Target, an Rrf2 family protein from Desulfovibrio: MKLSAKTRYAARILFYMAKHVMNEPISSNLLAAKTGISSQFIEQILRQLRLAGITGSVRGAKGGHILLRKPEELTFGCIVKLMEGGIELAGCLENPRNCSRFGDCAVRKAWESLQGTLDGALESITMEDLLRDKELFSAL

Starting nanobody: QLQLVESGGGLVQAGGSLRLSCTASGSSYAMGWFRQGPGKEREFVAVIRSDDDLTYYVDSVKGRFTISRDNAKNTLYLQMNSLKSEDTAVYYCAAIGEYDGEFAYWGKGTRVTVSS

Predicted structure:
């Protein structure tokens, strides 16, 4: 199970934008240079983020991209949902009628529990948490 | 539909000050000021994010202009100090609505003329 390159890059772009709020819109060229993402690919991701209302676009030579959401509102769950349509551990979780077993689907219930844990974890980690670093790596 | 109405433009001497106002008919994700000088394309001046009032400015106005908002009056302001002849333009209030992260709503503009 692998997240797409687009999802990983979206997380990288949003983290950079959250980290470097310098009271100026951030150009696509600067984002590409700082994140290591190709110019063409970064434009595709920024369009998706903009259409989702996560970023805004300021046109003109001095323009660029701004965050419309606070870093504490930007969860890994929202990024995965936007870029992947979510993560589904088993196909029958979204459509239980596809489970053809007799009686109880005990394995299905186990997958539902694991899916809930995964979804909870994705929603619990924000761009703000990454900025602080302490909450993600120092809780031992 | 979000409607934006600017006011406060006028003629001012270089080094002077003006305060622009923009009344909005509803909510937005961000609001801002743009300007179009004689023979120039419209350019970004300042933007304020609705959630936490984080501000963005073009370099040429930093330290001279201040964008602010009064949520109770649903009004956006631009305080313009130390005005220069280069600041002469029609100033537009604009907003990002819910649909695509673009400044899709625009006022009719208010003229600012800075005489040398």
């Amino acid at each position: 199970m692998k997240l797409s390159a687009k999802t990983r890059y979206a997380a990288r772009i949003l983290f950079y934008m959250a980290k470097h709020v310098m009271n100026e819109p951030i150009s696509s060229n600067l984002l590409a240079a700082k994140t290591g993402i190709s110019s063409q690919f970064i434009e595709q991701i920024l369009r998706q983020l903009r259409l989702a209302g996560i970023t805004g676009s300021v046109r003109g030579a001095k323009g660029g991209h701004i965050l419309l959401r606070k870093p504490e509102e930007l969860t890994f769950g929202c990024i995965v949902k936007l870029m992947e349509g979510g993560i589904e551990l088993a196909g029958c979780l979204e459509n239980p009628r596809n489970c053809s077993r007799f009686g109880d689907c005990a394995v299905r219930k186990a997958w539902e529990s694991l899916q809930g844990t995964l979804d909870g974890a994705l929603e619990s980690i924000t761009m703000e948490d990454l900025l602080r670093d302490k909450e993600l790596f120092s809780a031992l | 539909q979000l409607q934006l109405v600017e006011s406060g433009g006028g003629l001012v001497q270089a080094g002077g000050s003006l305060r622009l106002s923009c009344t909005a008919s509803g909510s937005s994700y961000a609001m801002g000021w743009f300007r179009q000088g004689p023979g120039k394309e419209r350019e970004f001046v300042a933007v304020i994010r609705s959630d936490d009032d984080l501000t963005y400015y073009v370099d040429s106005v930093k330290g001279r202009f201040t964008i602010s908002r009064d949520n109770a009056k649903n009004t956006l302001y631009l305080q313009m100090n130390s005005l220069k002849s280069e600041d002469t333009a029609v100033y537009y209030c604009a907003a990002i609505g819910e649909y695509d992260g673009e400044f899709a709503y625009w006022g009719k503009g208010t003229r600012v003329t800075v005489s040398s």

The site is mostly strands and loops. The target offers hydrophobic surface at Val21, Pro25, Val58, Ile66 and Leu68, backbone groups for hydrogen bonding, and positive charge at Arg50, in a helix, and Arg59, in a loop. Numbering is sequential along each chain, with no antibody scheme. Binding has not been measured, and all structures and outcomes here are computed predictions.

With Asp100 to Trp in the nanobody's CDR3, predicted binding weakens sharply from the start. Asp100 hydrogen-bonds through its backbone to target Arg50, and a bulky indole may be hard to fit there. The mutant has no reliable docked position, so its contacts can't confirm that.

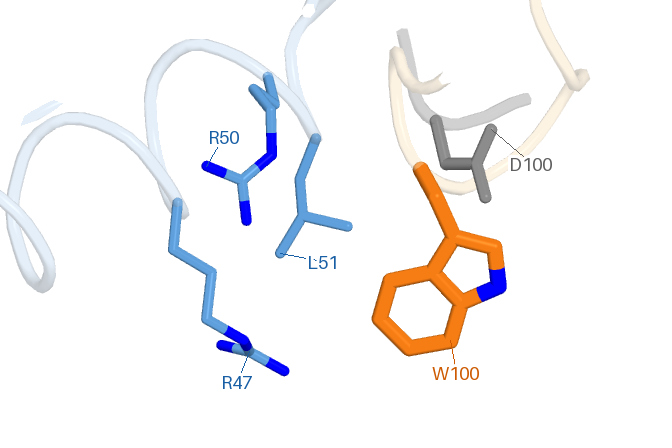
Asp100 to Trp near target Arg47, Arg50 and Leu51, with the old side chain gray, the new one orange and target residues blue. Throughout, dashed lines are the polar contacts of just the one model drawn; a bond that most other predictions lack is treated as absent in the text.

In the mutant pairing framework Val47 to Trp with CDR3 Glu102 to Thr, predicted recognition is far poorer. Val47 only grazes target Val58 and Ile66, while Glu102 forms salt bridges with target Arg50 and Arg59. No dependable complex emerges, and either added bulk or lost charge could be responsible.

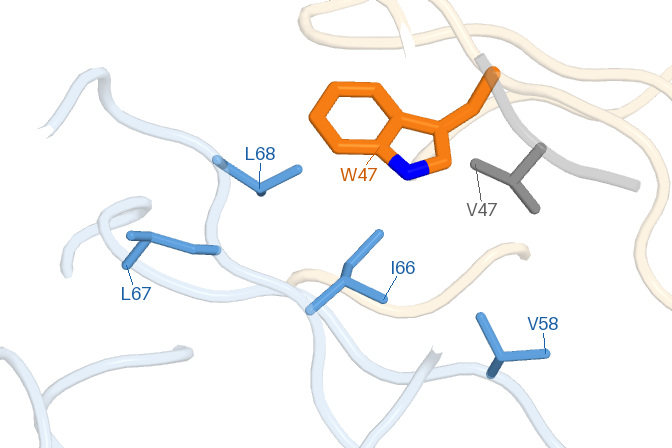
Val47 to Trp beside target Val58, Ile66, Leu67 and Leu68.

With Ile96 to Pro and Tyr99 to Phe in CDR3, the target is predicted to be engaged much less well than by the starting design. Ile96 rests against target Leu68, whereas Tyr99 hardly reaches target Leu51. Proline might distort the loop, but the mutant's placement is uncertain and the two effects can't be separated.

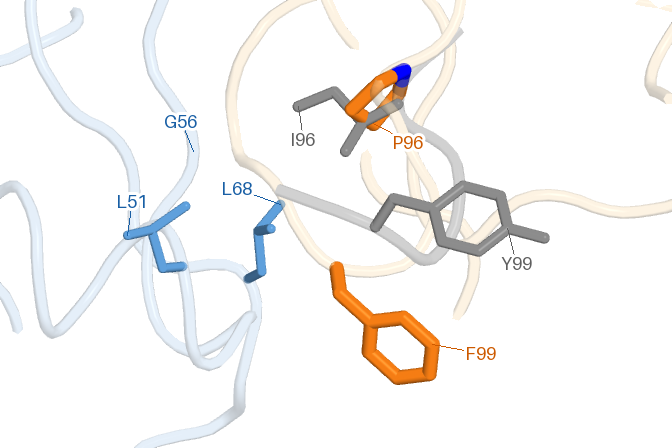
Ile96 to Pro and Tyr99 to Phe, overlaid on the earlier pose, with target Leu51, Gly56 and Leu68.

With Gly101 to Arg, also in CDR3, modelled binding drops steeply. Gly101 makes a backbone-to-backbone hydrogen bond with target Ser57, and the mutant finds no convincing fit. So close an approach probably leaves little room for a side chain.

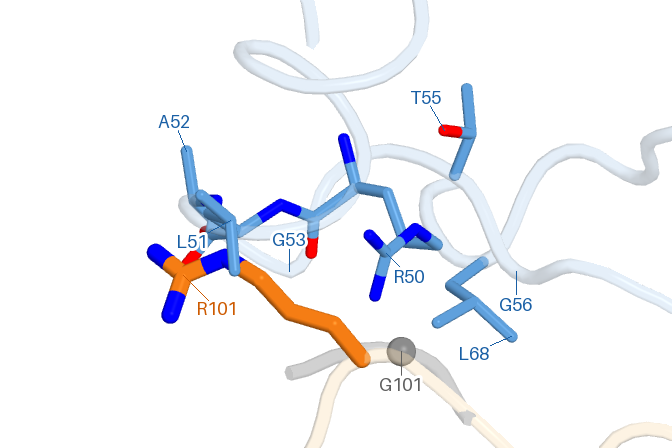
Gly101 to Arg, overlaid on the earlier pose, near target Arg50, Thr55 and Gly56.

In the Leu54 to Ile mutant, in CDR2, predicted recognition is better, and this becomes the working design. Both isomers lie against target Val21, and nanobody Phe103 gains contact with target Val58. Branching nearer the backbone may seat the interface more snugly.

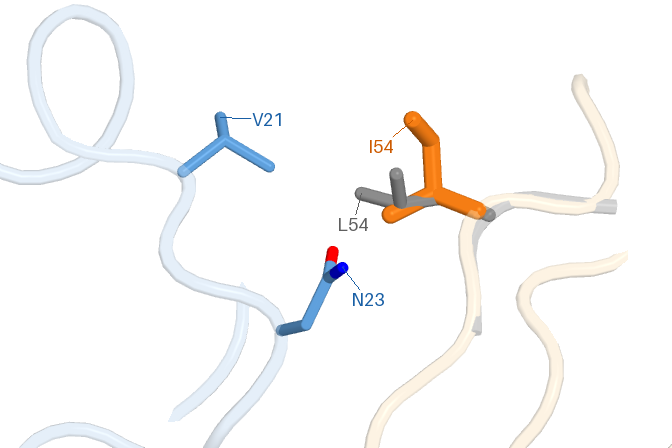
Leu54 to Ile beside target Val21 and Asn23.

With Asp100 to Arg in place, computed engagement is far worse than for the working design. In that design, Asp100 forms a salt bridge with target Arg50 and touches target Leu51. Arginine instead meets target Gly53, plausibly repelled by its like-charged neighbour. Nanobody Tyr29 and Phe103 also lose contact with target Leu68 and Val58, respectively.

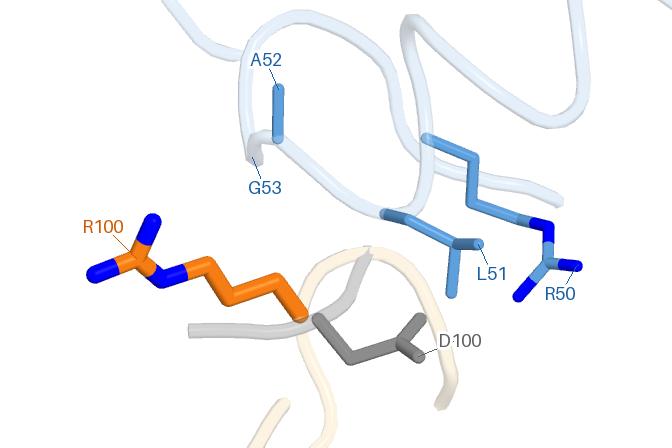
Asp100 to Arg with target Arg50, Leu51, Ala52 and Gly53.

With Tyr56 to Trp at the edge of CDR2, predicted binding improves, and the substitution joins Ile54 in the working design. Either ring contacts target Asn23, Glu24, Pro25 and Ile66. Since the partners are unchanged, the likely advantage is that the larger indole covers them more fully.

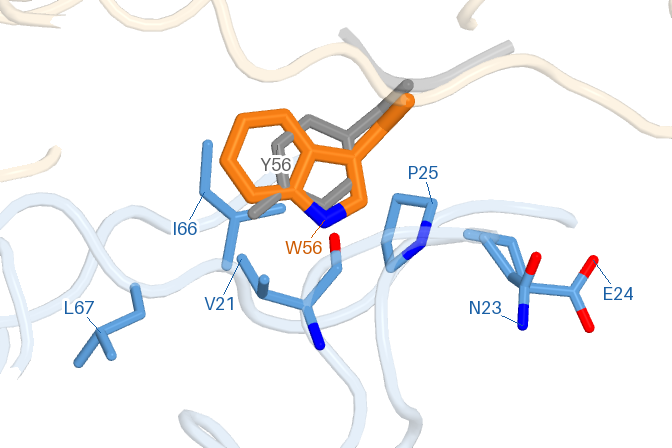
Tyr56 to Trp against target Asn23, Glu24, Pro25 and Ile66.

In the Gly101 to Thr mutant, recognition is expected to be far poorer. The working design's glycine hydrogen-bonds to the backbones of target Arg50 and Ser57, while the mutant can't be placed with confidence. Even a modest side chain seems too much, or the loop may need backbone angles that favor glycine.

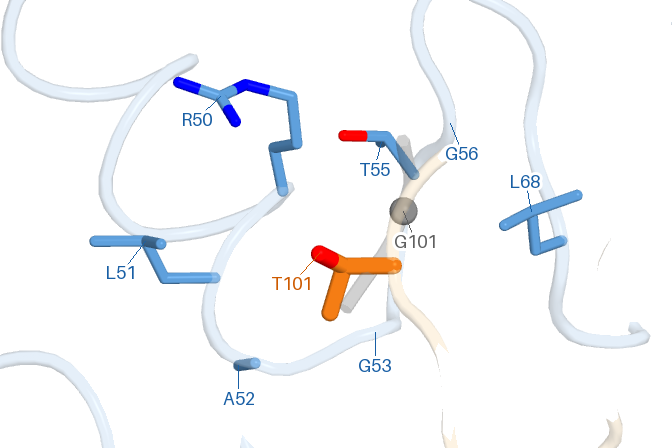
Gly101 to Thr near target Arg50, Gly53, Thr55 and Gly56.

With Ile96 to Met and Glu102 to Asp in place, modelled engagement falls far below the working design's. Met96 keeps the contact with target Leu68 and adds target Gly56, and Asp102 retains the salt bridges. However, the shorter acid no longer packs against target Arg50, and nanobody Tyr29 loses target Leu68. Charge pairing alone appears insufficient, though neither substitution can be singled out.

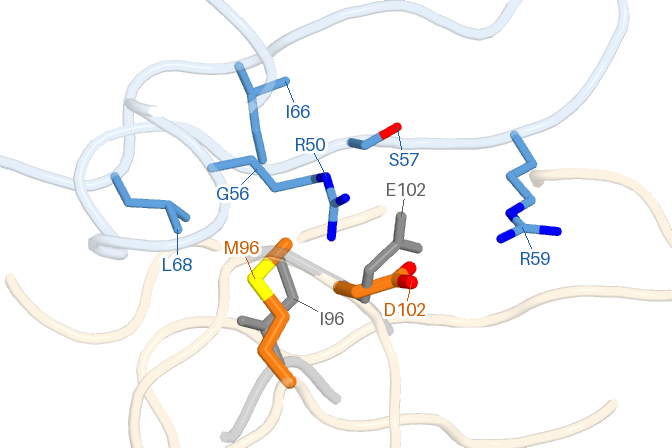
Ile96 to Met and Glu102 to Asp with target Arg50, Gly56, Arg59 and Leu68.

With Arg49 to Tyr in CDR2, predicted binding weakens greatly. Arg49 donates a hydrogen bond to the backbone of target Leu67 and lies along target Leu68. The mutant has no well-defined binding mode, perhaps because a rigid ring can't reproduce arginine's flexible reach.

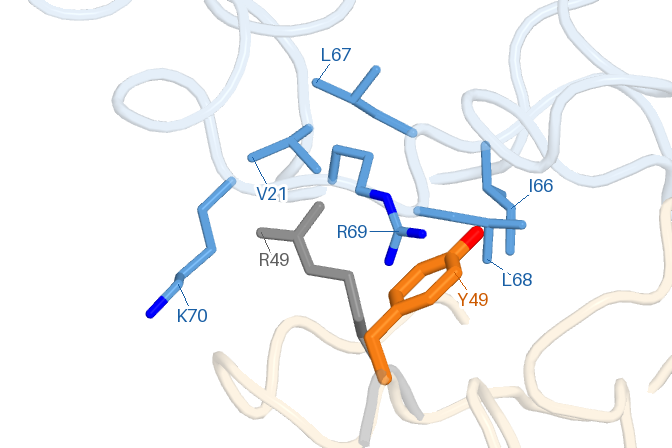
Arg49 to Tyr, overlaid on the earlier pose, near target Leu67, Leu68 and Arg69.

In the mutant combining CDR2 Asp51 to Ser with CDR3 Tyr99 to Ser, computed recognition is better, and both enter the working design. Asp51 sits near the like charge of target Glu73, whereas neutral Ser51 just brushes target Leu68 and Lys70. Tyr99 only skims target residues Arg50 through Gly53, but Ser99 makes a backbone-to-backbone hydrogen bond with that glycine. Less repulsion, the new bond, or both could explain the gain.

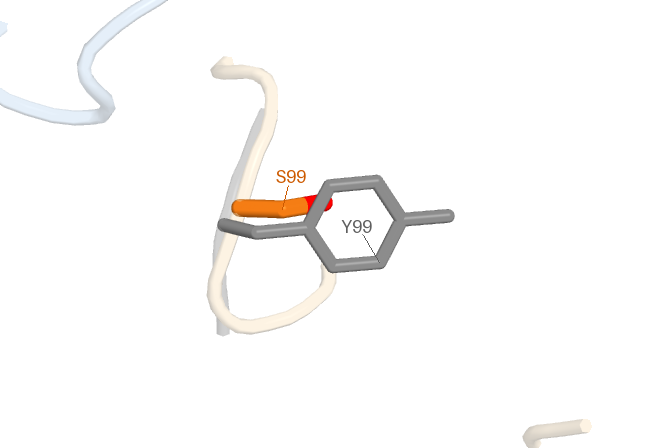
Tyr99 to Ser, with no target residue close enough to be drawn.

With Arg49 to Leu and Trp56 to Leu in place, the target is predicted to be engaged far worse. In the working design, Arg49 hydrogen-bonds to the target backbone at Leu67 and Arg69. Trp56 does so at Val21, while covering target Val21, Glu24, Pro25 and Ile66. Leucine side chains can't donate these bonds, which may be why no trustworthy complex results, though each position's share is unknown.

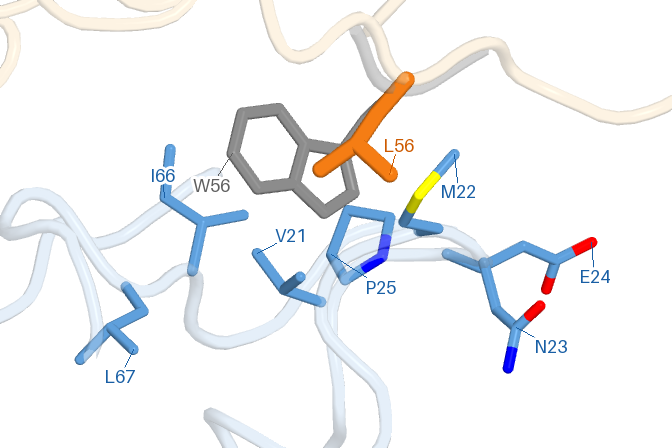
Trp56 to Leu, overlaid on the earlier pose, with target Val21, Glu24, Pro25 and Ile66.

With Tyr29 to Phe in CDR1, predicted binding holds about steady, and the working design keeps tyrosine. Tyr29 touches target Gly53 and Leu68 and hydrogen-bonds to target Arg69. Phenylalanine leans on target Leu68 and Arg69 without that bond, suggesting the ring matters more than its hydroxyl.

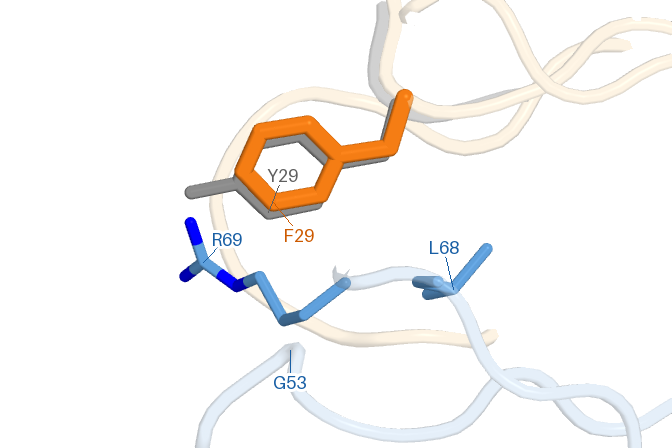
Tyr29 to Phe beside target Gly53, Leu68 and Arg69.

In the Ile54 to Asn mutant, modelled recognition is poorer. Isoleucine sits against target Val21, which asparagine scarcely reaches. A polar amide is presumably a poor partner for that hydrophobic side chain.

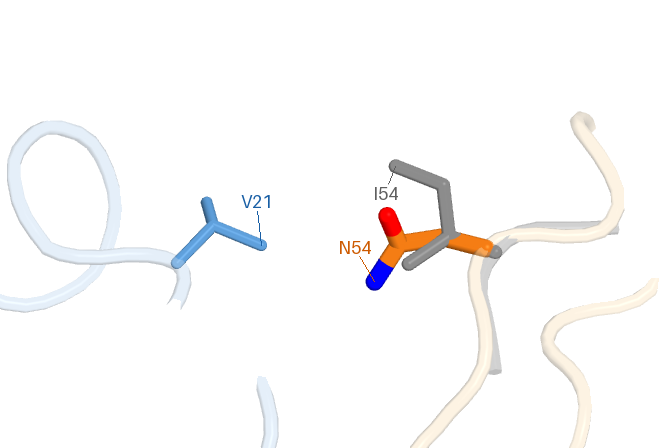
Ile54 to Asn beside target Val21.

With Gly101 to Arg placed in the current working design, predicted engagement is again far worse. Glycine's backbone bonds to target Arg50 and Ser57 give way to an uncertain pose. The substitutions adopted in the meantime apparently make this position no more tolerant.

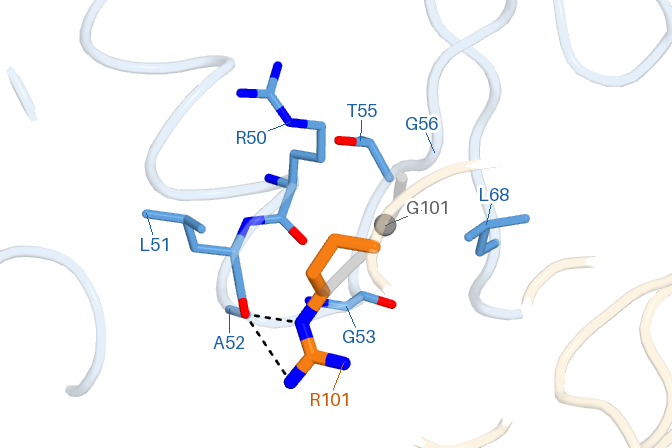
Gly101 to Arg with target Arg50, Thr55, Gly56 and Leu68.

With Glu102 to Tyr, computed binding weakens drastically. A neutral ring can't replace glutamate's salt bridges to target Arg50 and Arg59, and the mutant isn't reliably docked. This single substitution points to Glu102 itself, though bulk may matter along with charge.

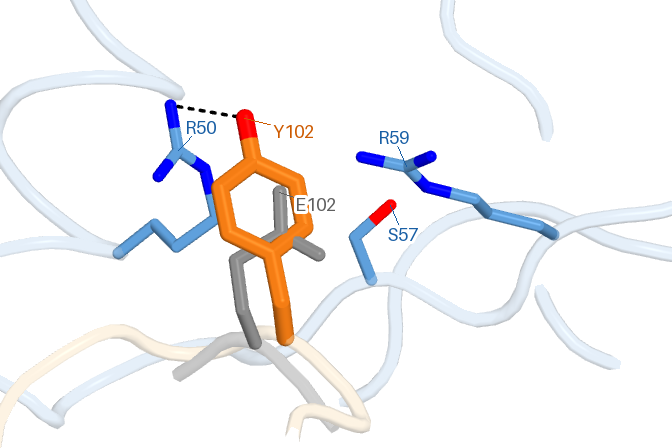
Glu102 to Tyr near target Arg50, Ser57 and Arg59.

In the mutant carrying Ile96 to Asp and Glu102 to Asp, predicted recognition is much poorer, with no credible bound arrangement. One substitution puts charge where isoleucine meets target Leu68, and the other shortens the acid reaching target Arg50 and Arg59. Either could be costly.

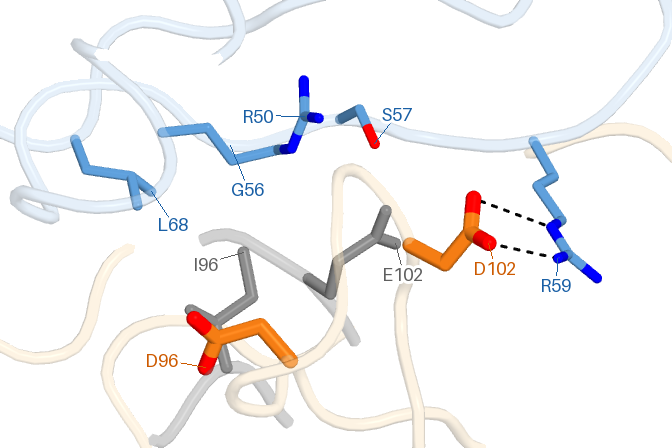
Ile96 to Asp and Glu102 to Asp with target Arg50, Arg59 and Leu68.

The best design overall carries Asp51 to Ser, Leu54 to Ile, Tyr56 to Trp and Tyr99 to Ser. It is predicted to bind far better than the start, with a confidently modelled interface.

Its sequence: QLQLVESGGGLVQAGGSLRLSCTASGSSYAMGWFRQGPGKEREFVAVIRSSDDITWYVDSVKGRFTISRDNAKNTLYLQMNSLKSEDTAVYYCAAIGESDGEFAYWGKGTRVTVSS

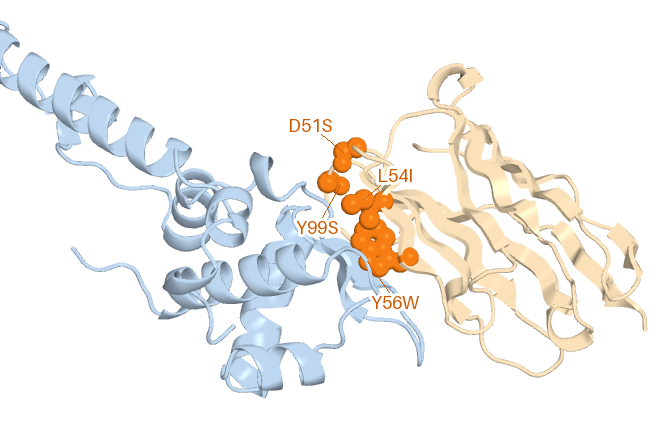
The whole final complex, with the target pale blue, the nanobody pale orange and side chains that differ from the start as orange spheres.

Against this target, the predictions favor an acidic CDR3 that approaches closely. Nanobody Asp100 pairs with target Arg50, Glu102 pairs with target Arg50 and Arg59, and Gly101 between them bonds directly to the target backbone. Serines at nanobody positions 51 and 99 are favored as a pair.

Elsewhere, they favor hydrophobic contact combined with hydrogen bonds to the target backbone. That means Ile54 on target Val21, Trp56 across target Pro25 and Ile66, and Arg49 reaching the backbone of target Leu67 and Arg69. Ile96 and an aromatic ring at 29, either Tyr or Phe, cover target Leu68.

On the nanobody, the predictions argue against replacing Gly101, swapping the acids at 100 or 102 for bulky or positive residues, putting a polar residue at 54, or giving up Arg49. Changes to Val47 or Ile96 and a shorter acid at 102 also deserve caution, although the evidence against them comes only from double mutants.